Interviewer: The target is an actinomycete sensor histidine kinase, possibly just one domain: MAWRIYPTALDELGLRAALAGVAERAGVPVTVHDGLAARPASEIETAVYFVAREAITNAVKHAGAHDILVVLTEDERTVSVAISDDGRGGADPSGSGLSGLARRVLALDGTFTVDSPPGGPTRIAATLPKEPPCG

The starting nanobody is: QVQLQESGGGLVQPGGSLRLSCAASGRILIIIEVSWFRQAPGKEREFVAVASWSGRFTFYADSVQGRFTVSRDDAKNTVYLQMNSLKPEDTAVYYCAIWAAVRGLPPGLYWGQGTQVTVSA

Here is the predicted structure of the unmutated complex.
């Protein structure tokens, strides 16, 4: 698994700075809660970044959201990202960019969930193990 | 692990008010959102309201907009649903839910047991 085009801002400035740039371009308020103590491994950081970016794009372009919340957390074994928007919901987890990201998260032995009932809210989450699978 | 306890339901006349409470406990790393849902007899569970734990946004179903208000008390890990101008169609079991990161698990929804609200003359 590889992200052949790695965002330069993510690599050099870290996840918070890269997401701040996405948030500034979103056109609606985006709040990022960064609960990570340390910078995750490159593949995990990249997956988290693209999940959050795609979720923000979908909230703005497809759900009509007025506010978006991004929460980054970790525990001893995992890193998680959770994105919520106040839009009208109805996101299709099998559509376009979400399905590709779900497959990439699964390839890292992670989990990917979308909960987007009609009328909202939309909730997207990914959780990735800190240790590569070796089992 | 995560426990949610609702209270405050009951019987009320049309036009009256109730305040529901939902207290959360357990090994929670962070609460992302608190939500209220309701289920009337013979119907599917429907969304009522959501608030981010940070207070960043609050969203209500059209049917309750302007009548219901979500609030919280961070010191008690407790969420409230203030229900004003109640109508017979608000009769339902009301459930609170949190979307939270819990140690050792992916972020997920955790549900309370529900509290009955009955609006009748």
């Amino acid at each position: 698994m590889a992200w052949r085009i790695y965002p330069t801002a993510l690599d050099e400035l870290g996840l918070r700075a890269a997401l701040a740039g996405v948030a500034e371009r979103a056109g609606v308020p985006v709040t990022v809660h960064d609960g990570l103590a340390a910078r995750p491994a490159s593949e995990i950081e990249t997956a988290v970044y693209f999940v959050a970016r795609e979720a923000i794009t979908n909230a703005v372009k497809h759900a009509g959201a007025h506010d978006i919340l991004v929460v980054l957390t970790e525990d001893e074994r995992t890193v998680s990202v959770a994105i919520s928007d106040d839009g009208r919901g109805g996101a299709d987890p099998s559509g376009s960019g979400l399905s590709g990201l779900a497959r990439r998260v699964l390839a890292l032995d992670g989990t990917f969930t979308v909960d987007s009932p009609p009328g909202g809210p939309t909730r997207i989450a990914a959780t990735l193990p800190k240790e590569p699978p070796c089992g | 692990q995560v426990q949610l306890q609702e209270s405050g339901g009951g019987l009320v006349q049309p036009g009256g008010s109730l305040r529901l409470s939902c207290a959360a406990s357990g090994r929670i790393l962070i609460i992302i959102e608190v939500s209220w849902f309701r289920q009337a007899p013979g119907k599917e569970r429907e969304f009522v309201a959501v608030a981010s734990w940070s207070g960043r946004f609050t969203f209500y179903a059209d049917s309750v907009q302007g009548r219901f208000t979500v609030s919280r008390d961070d010191a008690k890990n407790t969420v409230y649903l203030q229900m004003n101008s109640l109508k017979p169609e608000d009769t339902a079991v009301y459930y609170c839910a949190i979307w939270a990161a819990v140690r050792g698990l992916p972020p997920g929804l955790y549900w309370g047991q529900g509290t009955q609200v009955t609006v009748s003359a």

Where do they meet?

Designer: On a face of target strands bearing Val71, Ala82 and Arg123, bordered by loops with acidic residues. Numbering runs sequentially along each chain, without an antibody scheme. All structures and binding changes here are computed predictions, not observations.

Interviewer: Could Phe59→Ser, in the binder's CDR2, boost binding?

Designer: Yes, a gain is predicted, and we keep it. The phenylalanine only grazes the target's Asp86 loop, and serine makes no steady contact. Elsewhere, binder Trp53 gains target Leu69 while binder Ser35 loses its hydrogen bond to target Arg123. Shedding the ring may let the binder settle differently.

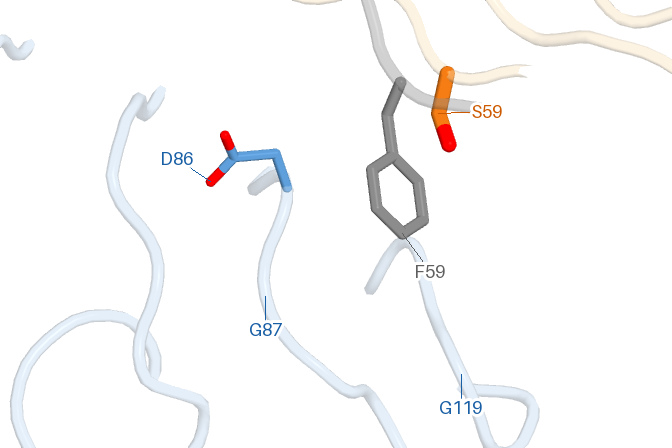
Phe59→Ser near target Asp86, Gly87 and Gly119, with the old side chain gray, the new orange and target residues blue. Throughout, dashed lines are the polar contacts of just the one model drawn; some don't hold up in repeat predictions, and the text doesn't count them.

Interviewer: How does Ile30→His with Phe57→Asn compare with the best design so far?

Designer: It probably matches it, so neither is kept. In CDR1, His30 preserves packing on target His33 and Val71 and adds a hydrogen bond to His33. In CDR2, Asn57 keeps target Asp67 but loses Asp85 and Asp86. Gains and losses may cancel.

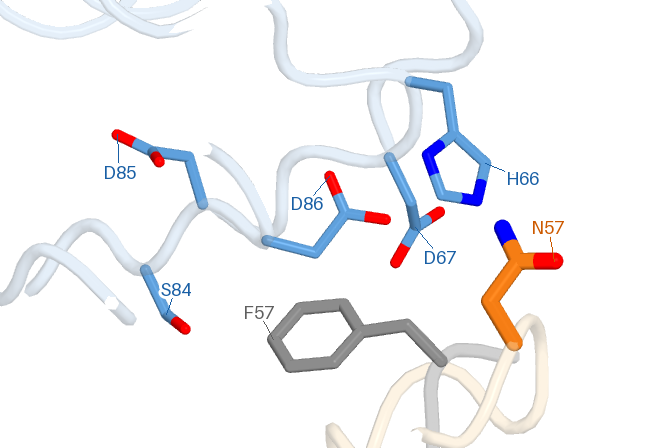
Phe57→Asn beside target Asp67, Asp85 and Asp86.

Interviewer: Is Pro106→Gly, in CDR3, worse at binding?

Designer: No, it is predicted to be better, and it stays. Proline rests on target Thr111 and Thr127, whereas glycine just brushes Ser80 and Thr127. Lost packing doesn't explain a gain, but a freer backbone might.

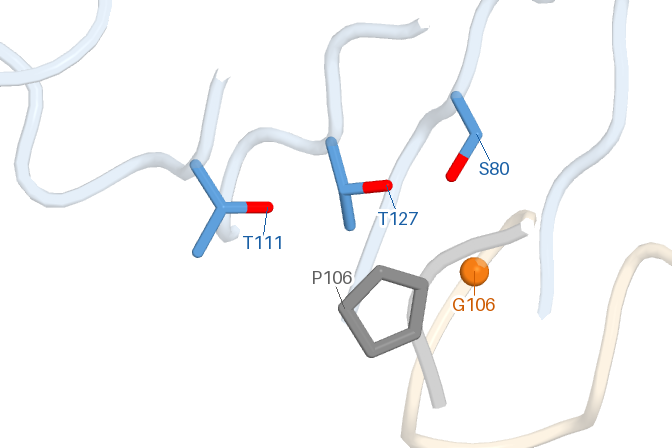
Pro106→Gly near target Ser80, Thr111 and Thr127.

Interviewer: What would you anticipate from Trp99→Met with Gly104→Pro?

Designer: A steep predicted decline, with no reliable pose. In CDR3, Trp99 covers target Ala82, Ile83, Ser84, Arg123 and Ile124, and Gly104 makes a backbone hydrogen bond to target Asp75. Methionine lacks the broad ring and proline constrains the backbone, so either could be responsible.

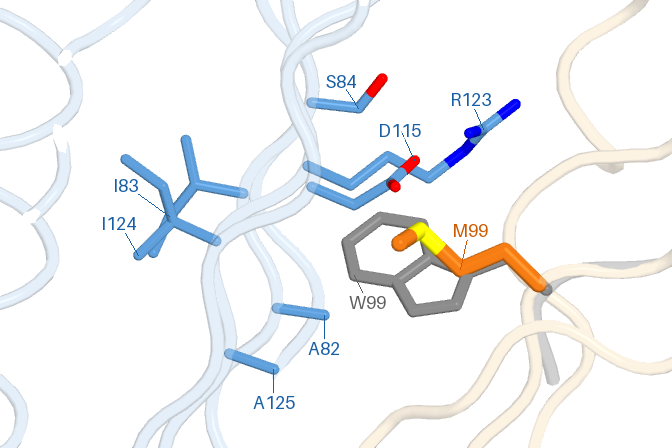
Trp99→Met, laid onto the earlier pose, by target Ala82, Ser84 and Arg123.

Interviewer: Does Ile30→Met with Gly108→Thr bind less or more avidly?

Designer: More avidly, by prediction, and both carry forward. Met30 packs on target His33 and Val71 as isoleucine did, while CDR3 position 108 has no steady contact either way. Binder Glu33 and Leu109 gain packing on target Arg123, and binder Val50 on Pro121. Neither substitution can be credited alone.

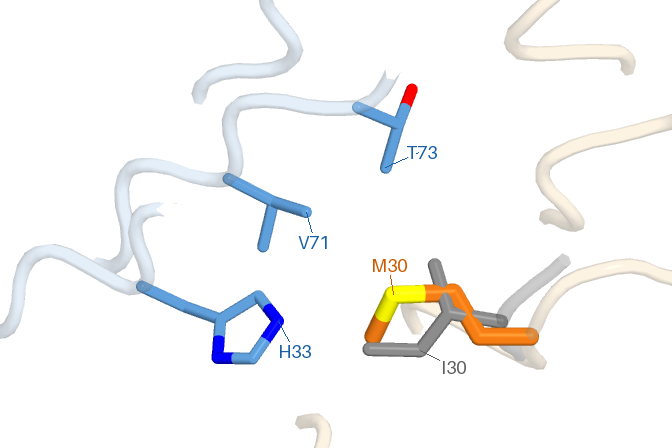
Ile30→Met beside target His33, Val71 and Thr73.

Interviewer: Does Gly106→Leu impair binding?

Designer: Yes, severely in the model. Leucine reaches target Thr111, Thr113 and Ala125 through Thr127, but binder Val50, Ala101 and Pro107 each lose a contact. The new packing may come at the cost of the fit elsewhere.

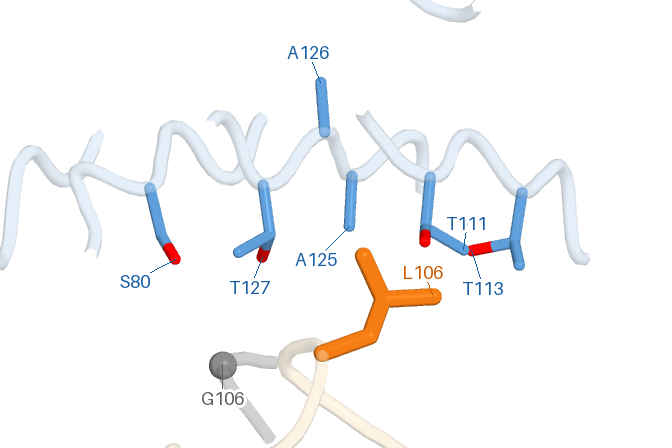
Gly106→Leu among target Thr111, Thr113, Ala125 and Thr127.

Interviewer: Could Trp99→Gln strengthen binding?

Designer: No, it likely weakens it greatly, and no dependable pose emerges. This time the tryptophan changes alone, which suggests that a smaller, polar side chain cannot replace its broad cover of the target's strands.

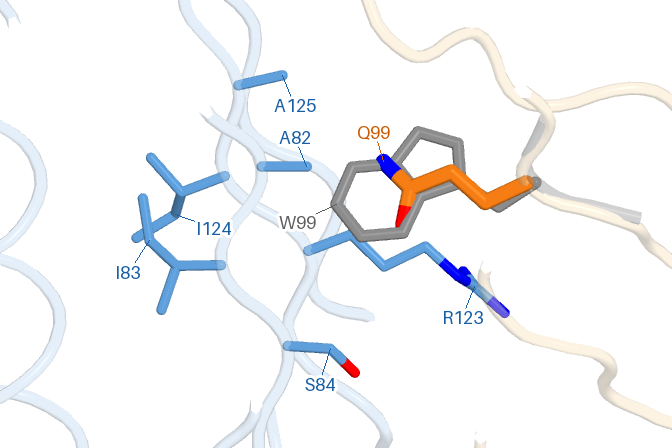
Trp99→Gln, laid onto the earlier pose, by target Ala82, Arg123 and Ile124.

Interviewer: How does Leu29→Phe, in CDR1, compare?

Designer: It probably falls far short of the best design so far. Leucine skims target Glu74 and Asp75, while phenylalanine lies against Thr73. That shift doesn't explain so large a loss.

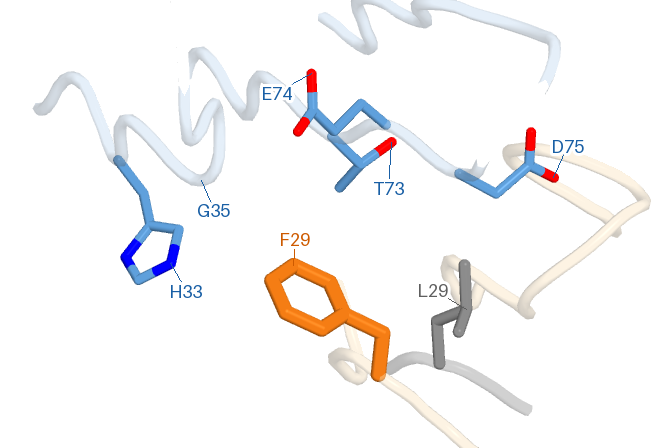
Leu29→Phe near target Thr73, Glu74 and Asp75.

Interviewer: Is Ser35→Asn with Phe57→Lys a worse binder?

Designer: Yes, it is predicted to be worse. CDR1's Asn35 hydrogen-bonds to target Arg123, as serine does in the best design so far. Lysine might seem suited to the target's aspartates, yet it keeps only Asp67, giving up Ile68 and Ser84 through Asp86. Packing on target Arg123 and Pro121 also thins, and the blame cannot be divided.

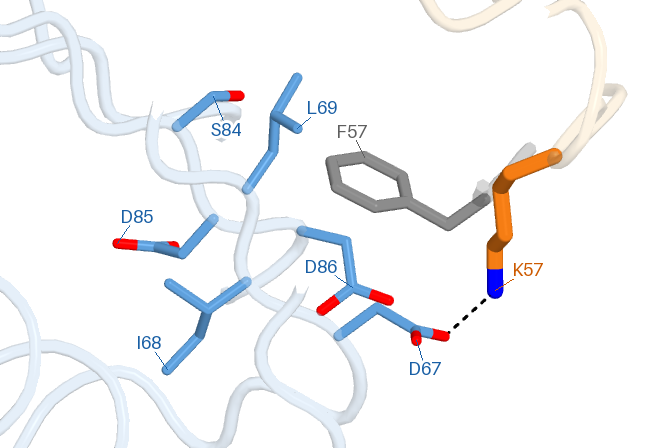
Phe57→Lys near target Asp67, Ile68 and Asp86.

Interviewer: What do you expect from Leu29→Ile with Pro107→Tyr?

Designer: A large computed decline. Ile29 hardly meets the target. CDR3's Tyr107 keeps proline's contacts with target Ser80, Ala82 and Ala125 and adds hydrogen bonds to Thr73 and the Val71 backbone, though binder Leu109 leaves Arg123. Proline may be shaping the loop, but position 29 could also be responsible.

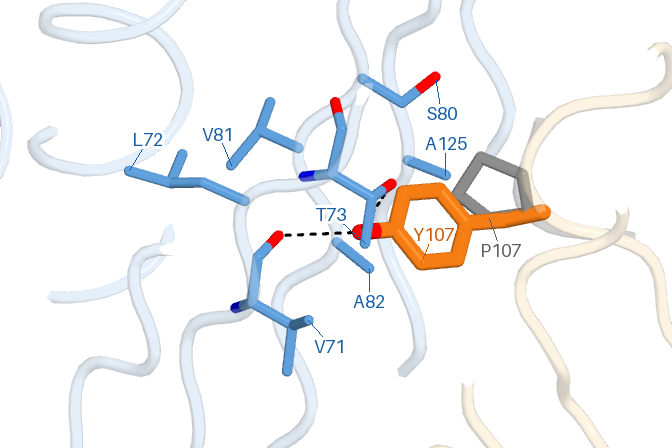
Pro107→Tyr among target Val71, Thr73, Ser80 and Ala82.

Interviewer: Does Ser54→Asp, in CDR2, bind less or more avidly?

Designer: More avidly, the model says, and it is retained. Neither residue touches the target steadily. Binder Ser59 gains a hydrogen bond to target Asp86 while binder Val50 leaves Pro121, so the effect may be indirect, through the loop's shape.

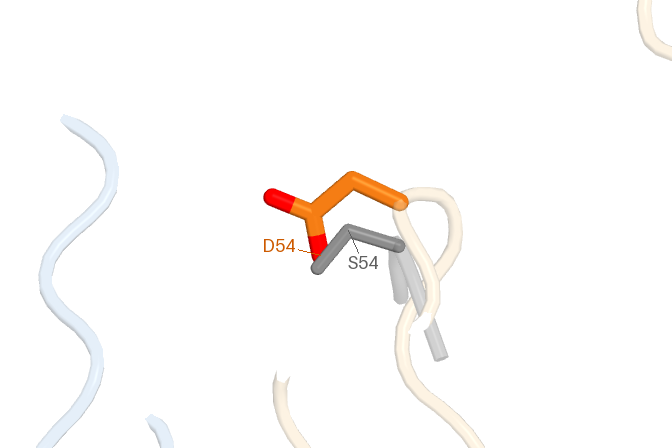
Ser54→Asp, with no target residue close enough to draw.

Interviewer: Does Ser52→Ile with Trp53→Ile impair binding?

Designer: Yes, predicted binding drops sharply. Ile52 still meets target Leu69, and Ile53 newly reaches target His33. However, binder Phe57 loses Ile68 and Ser84, and binder Ile32 loses Ala82. Adjacent branched side chains may distort CDR2.

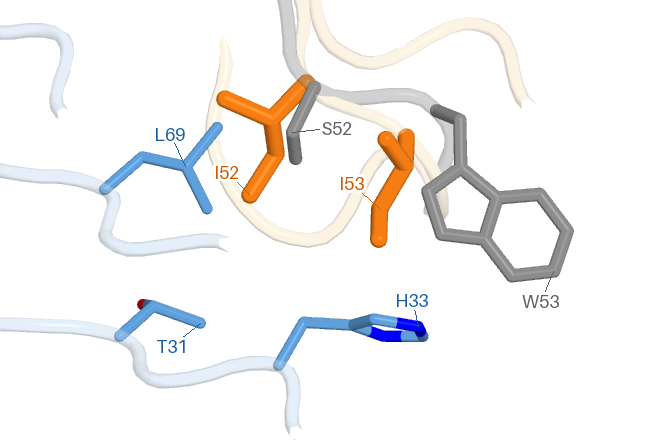
Ser52→Ile and Trp53→Ile near target Thr31, His33 and Leu69.

Interviewer: Could Ile32→Val with Ser59→Asn improve binding?

Designer: No, it likely reduces it. CDR1's shorter Val32 holds target Val71 but no longer reaches Ala82. Asn59 touches target Asp86 without serine's hydrogen bond. Either loss could matter.

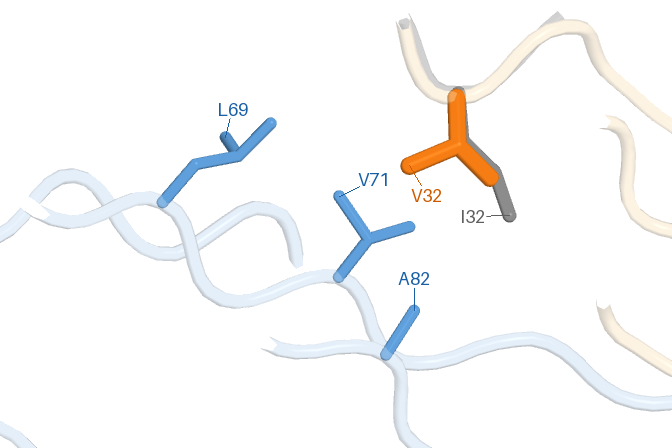
Ile32→Val beside target Leu69, Val71 and Ala82.

Interviewer: How does Ser52→Asn with Phe57→Trp fare?

Designer: It probably underperforms the best design so far. Asn52 loosens contact with target Leu69. Trp57 hydrogen-bonds to target Asp67 but loses Ile68, Leu69, Ser84 and Asp85. The new bond apparently doesn't repay the pair's lost packing.

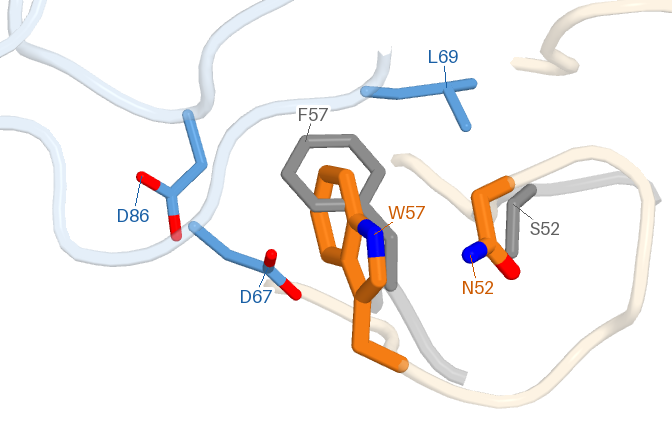
Phe57→Trp and Ser52→Asn by target Asp67, Leu69 and Asp86, with the old binder laid onto the new pose.

Interviewer: Is Arg56→Thr, in CDR2, worse?

Designer: No, it is predicted to be equivalent, and arginine stays. Arginine packs on target Thr31, which threonine merely brushes, so that contact seems to contribute little.

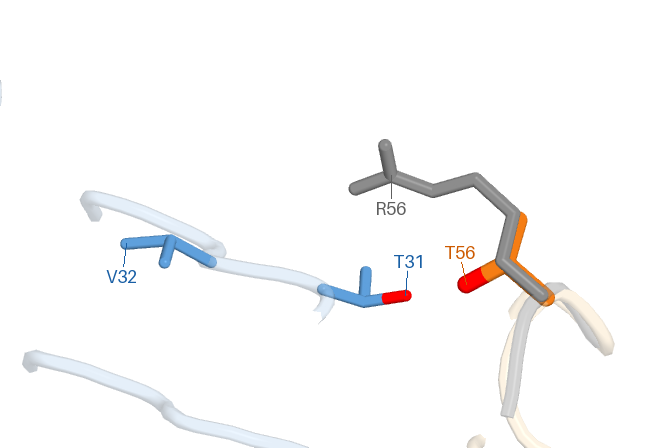
Arg56→Thr near target Thr31 and Val32.

Interviewer: What would you anticipate from Leu109→Asn, in CDR3?

Designer: A major predicted decline. Asparagine swaps packing on target Arg123 for hydrogen bonds to it and Asp115, while binder Ile32 and Arg56 lose contacts. Polar groups pay to shed water, so nonpolar cover may suit this arginine better here.

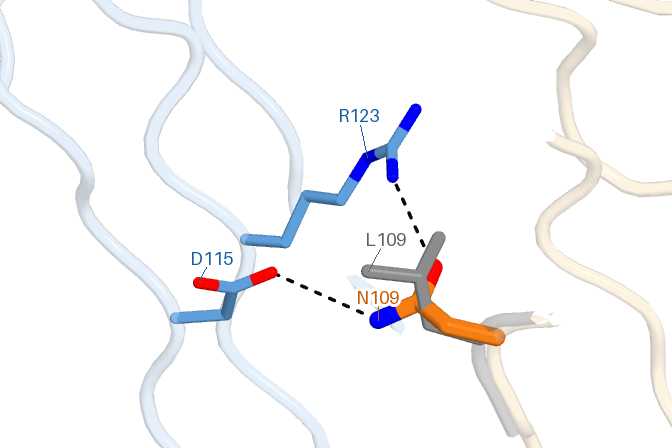
Leu109→Asn beside target Asp115 and Arg123.

Interviewer: Does Phe57→Leu with Arg103→Met bind less or more avidly?

Designer: Less avidly, in the prediction. Leucine keeps the ring's contacts except target Leu69, while CDR3's Met103 forfeits the salt bridge to target Glu76. Binder Ser59 also loses its hydrogen bond to Asp86. The missing charge is a plausible cause, though it isn't isolated.

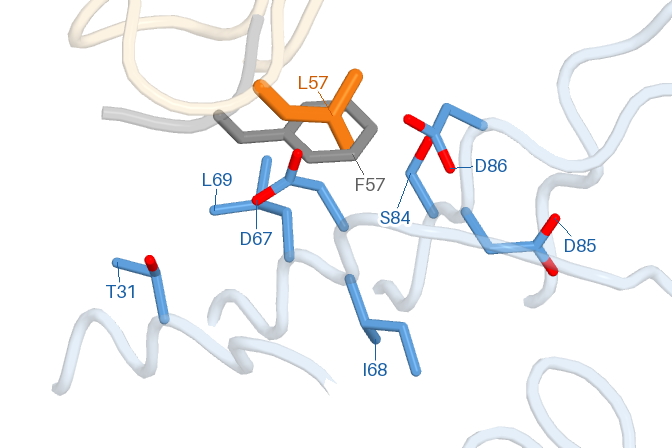
Phe57→Leu among target Asp67, Ile68, Leu69 and Asp86.

Interviewer: Does Gly106→Tyr impair binding?

Designer: No, predicted binding stays about level, and glycine remains. Tyrosine lies on target Thr111, Thr113 and Thr127. Binder Trp99 gains Ala125 as Pro107 loses Ala82. Size alone therefore cannot explain leucine's large drop, so shape may matter.

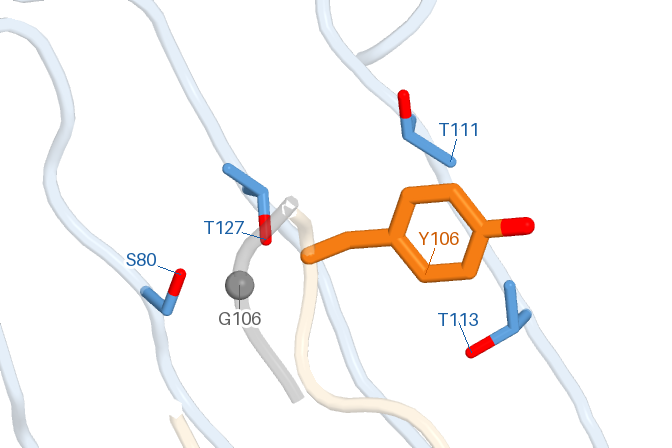
Gly106→Tyr beside target Thr111, Thr113 and Thr127.

Interviewer: Which design comes out best overall?

Designer: The one carrying Ile30→Met, Ser54→Asp, Phe59→Ser, Pro106→Gly and Gly108→Thr. It is predicted to bind far better than the start, with a confidently modelled interface: QVQLQESGGGLVQPGGSLRLSCAASGRILMIIEVSWFRQAPGKEREFVAVASWDGRFTSYADSVQGRFTVSRDDAKNTVYLQMNSLKPEDTAVYYCAIWAAVRGLGPTLYWGQGTQVTVSA

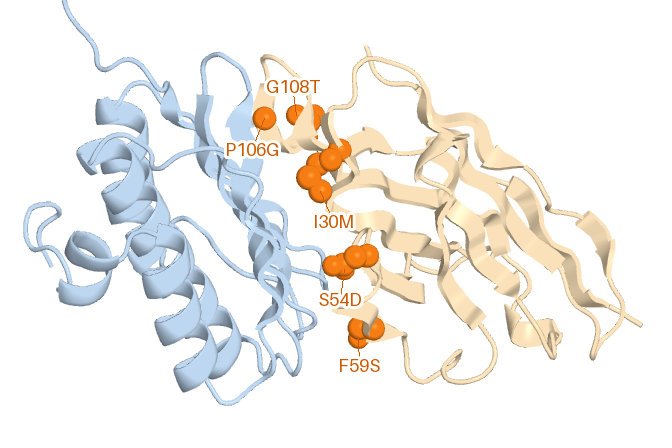
The final complex, with the target pale blue, the binder pale orange and the changed side chains as orange spheres.

Interviewer: What does this target want from a binder?

Designer: The predictions favor nonpolar cover of its strands. That means binder Trp99 over Ala82 and Arg123, Leu109 against Arg123, Met30 and Ile32 on Val71, Pro107 by Ala125, and Phe57 spanning the Asp67 and Asp86 region. Polar partners complete the interface: binder Glu33 and Ser35 for Arg123, Ser59 for Asp86, Arg103 for Glu76, and the Gly104 backbone for Asp75. Support for several of these comes only from paired substitutions or modelled contacts.

Away from that core, the predictions favor Asp54, and glycine or tyrosine at 106, while 56 tolerates threonine. They argue against replacing Trp99, making 109 polar, and placing phenylalanine at 29 or leucine at 106. Extra contacts or hydrogen bonds offer no assured gain, especially when existing packing is lost.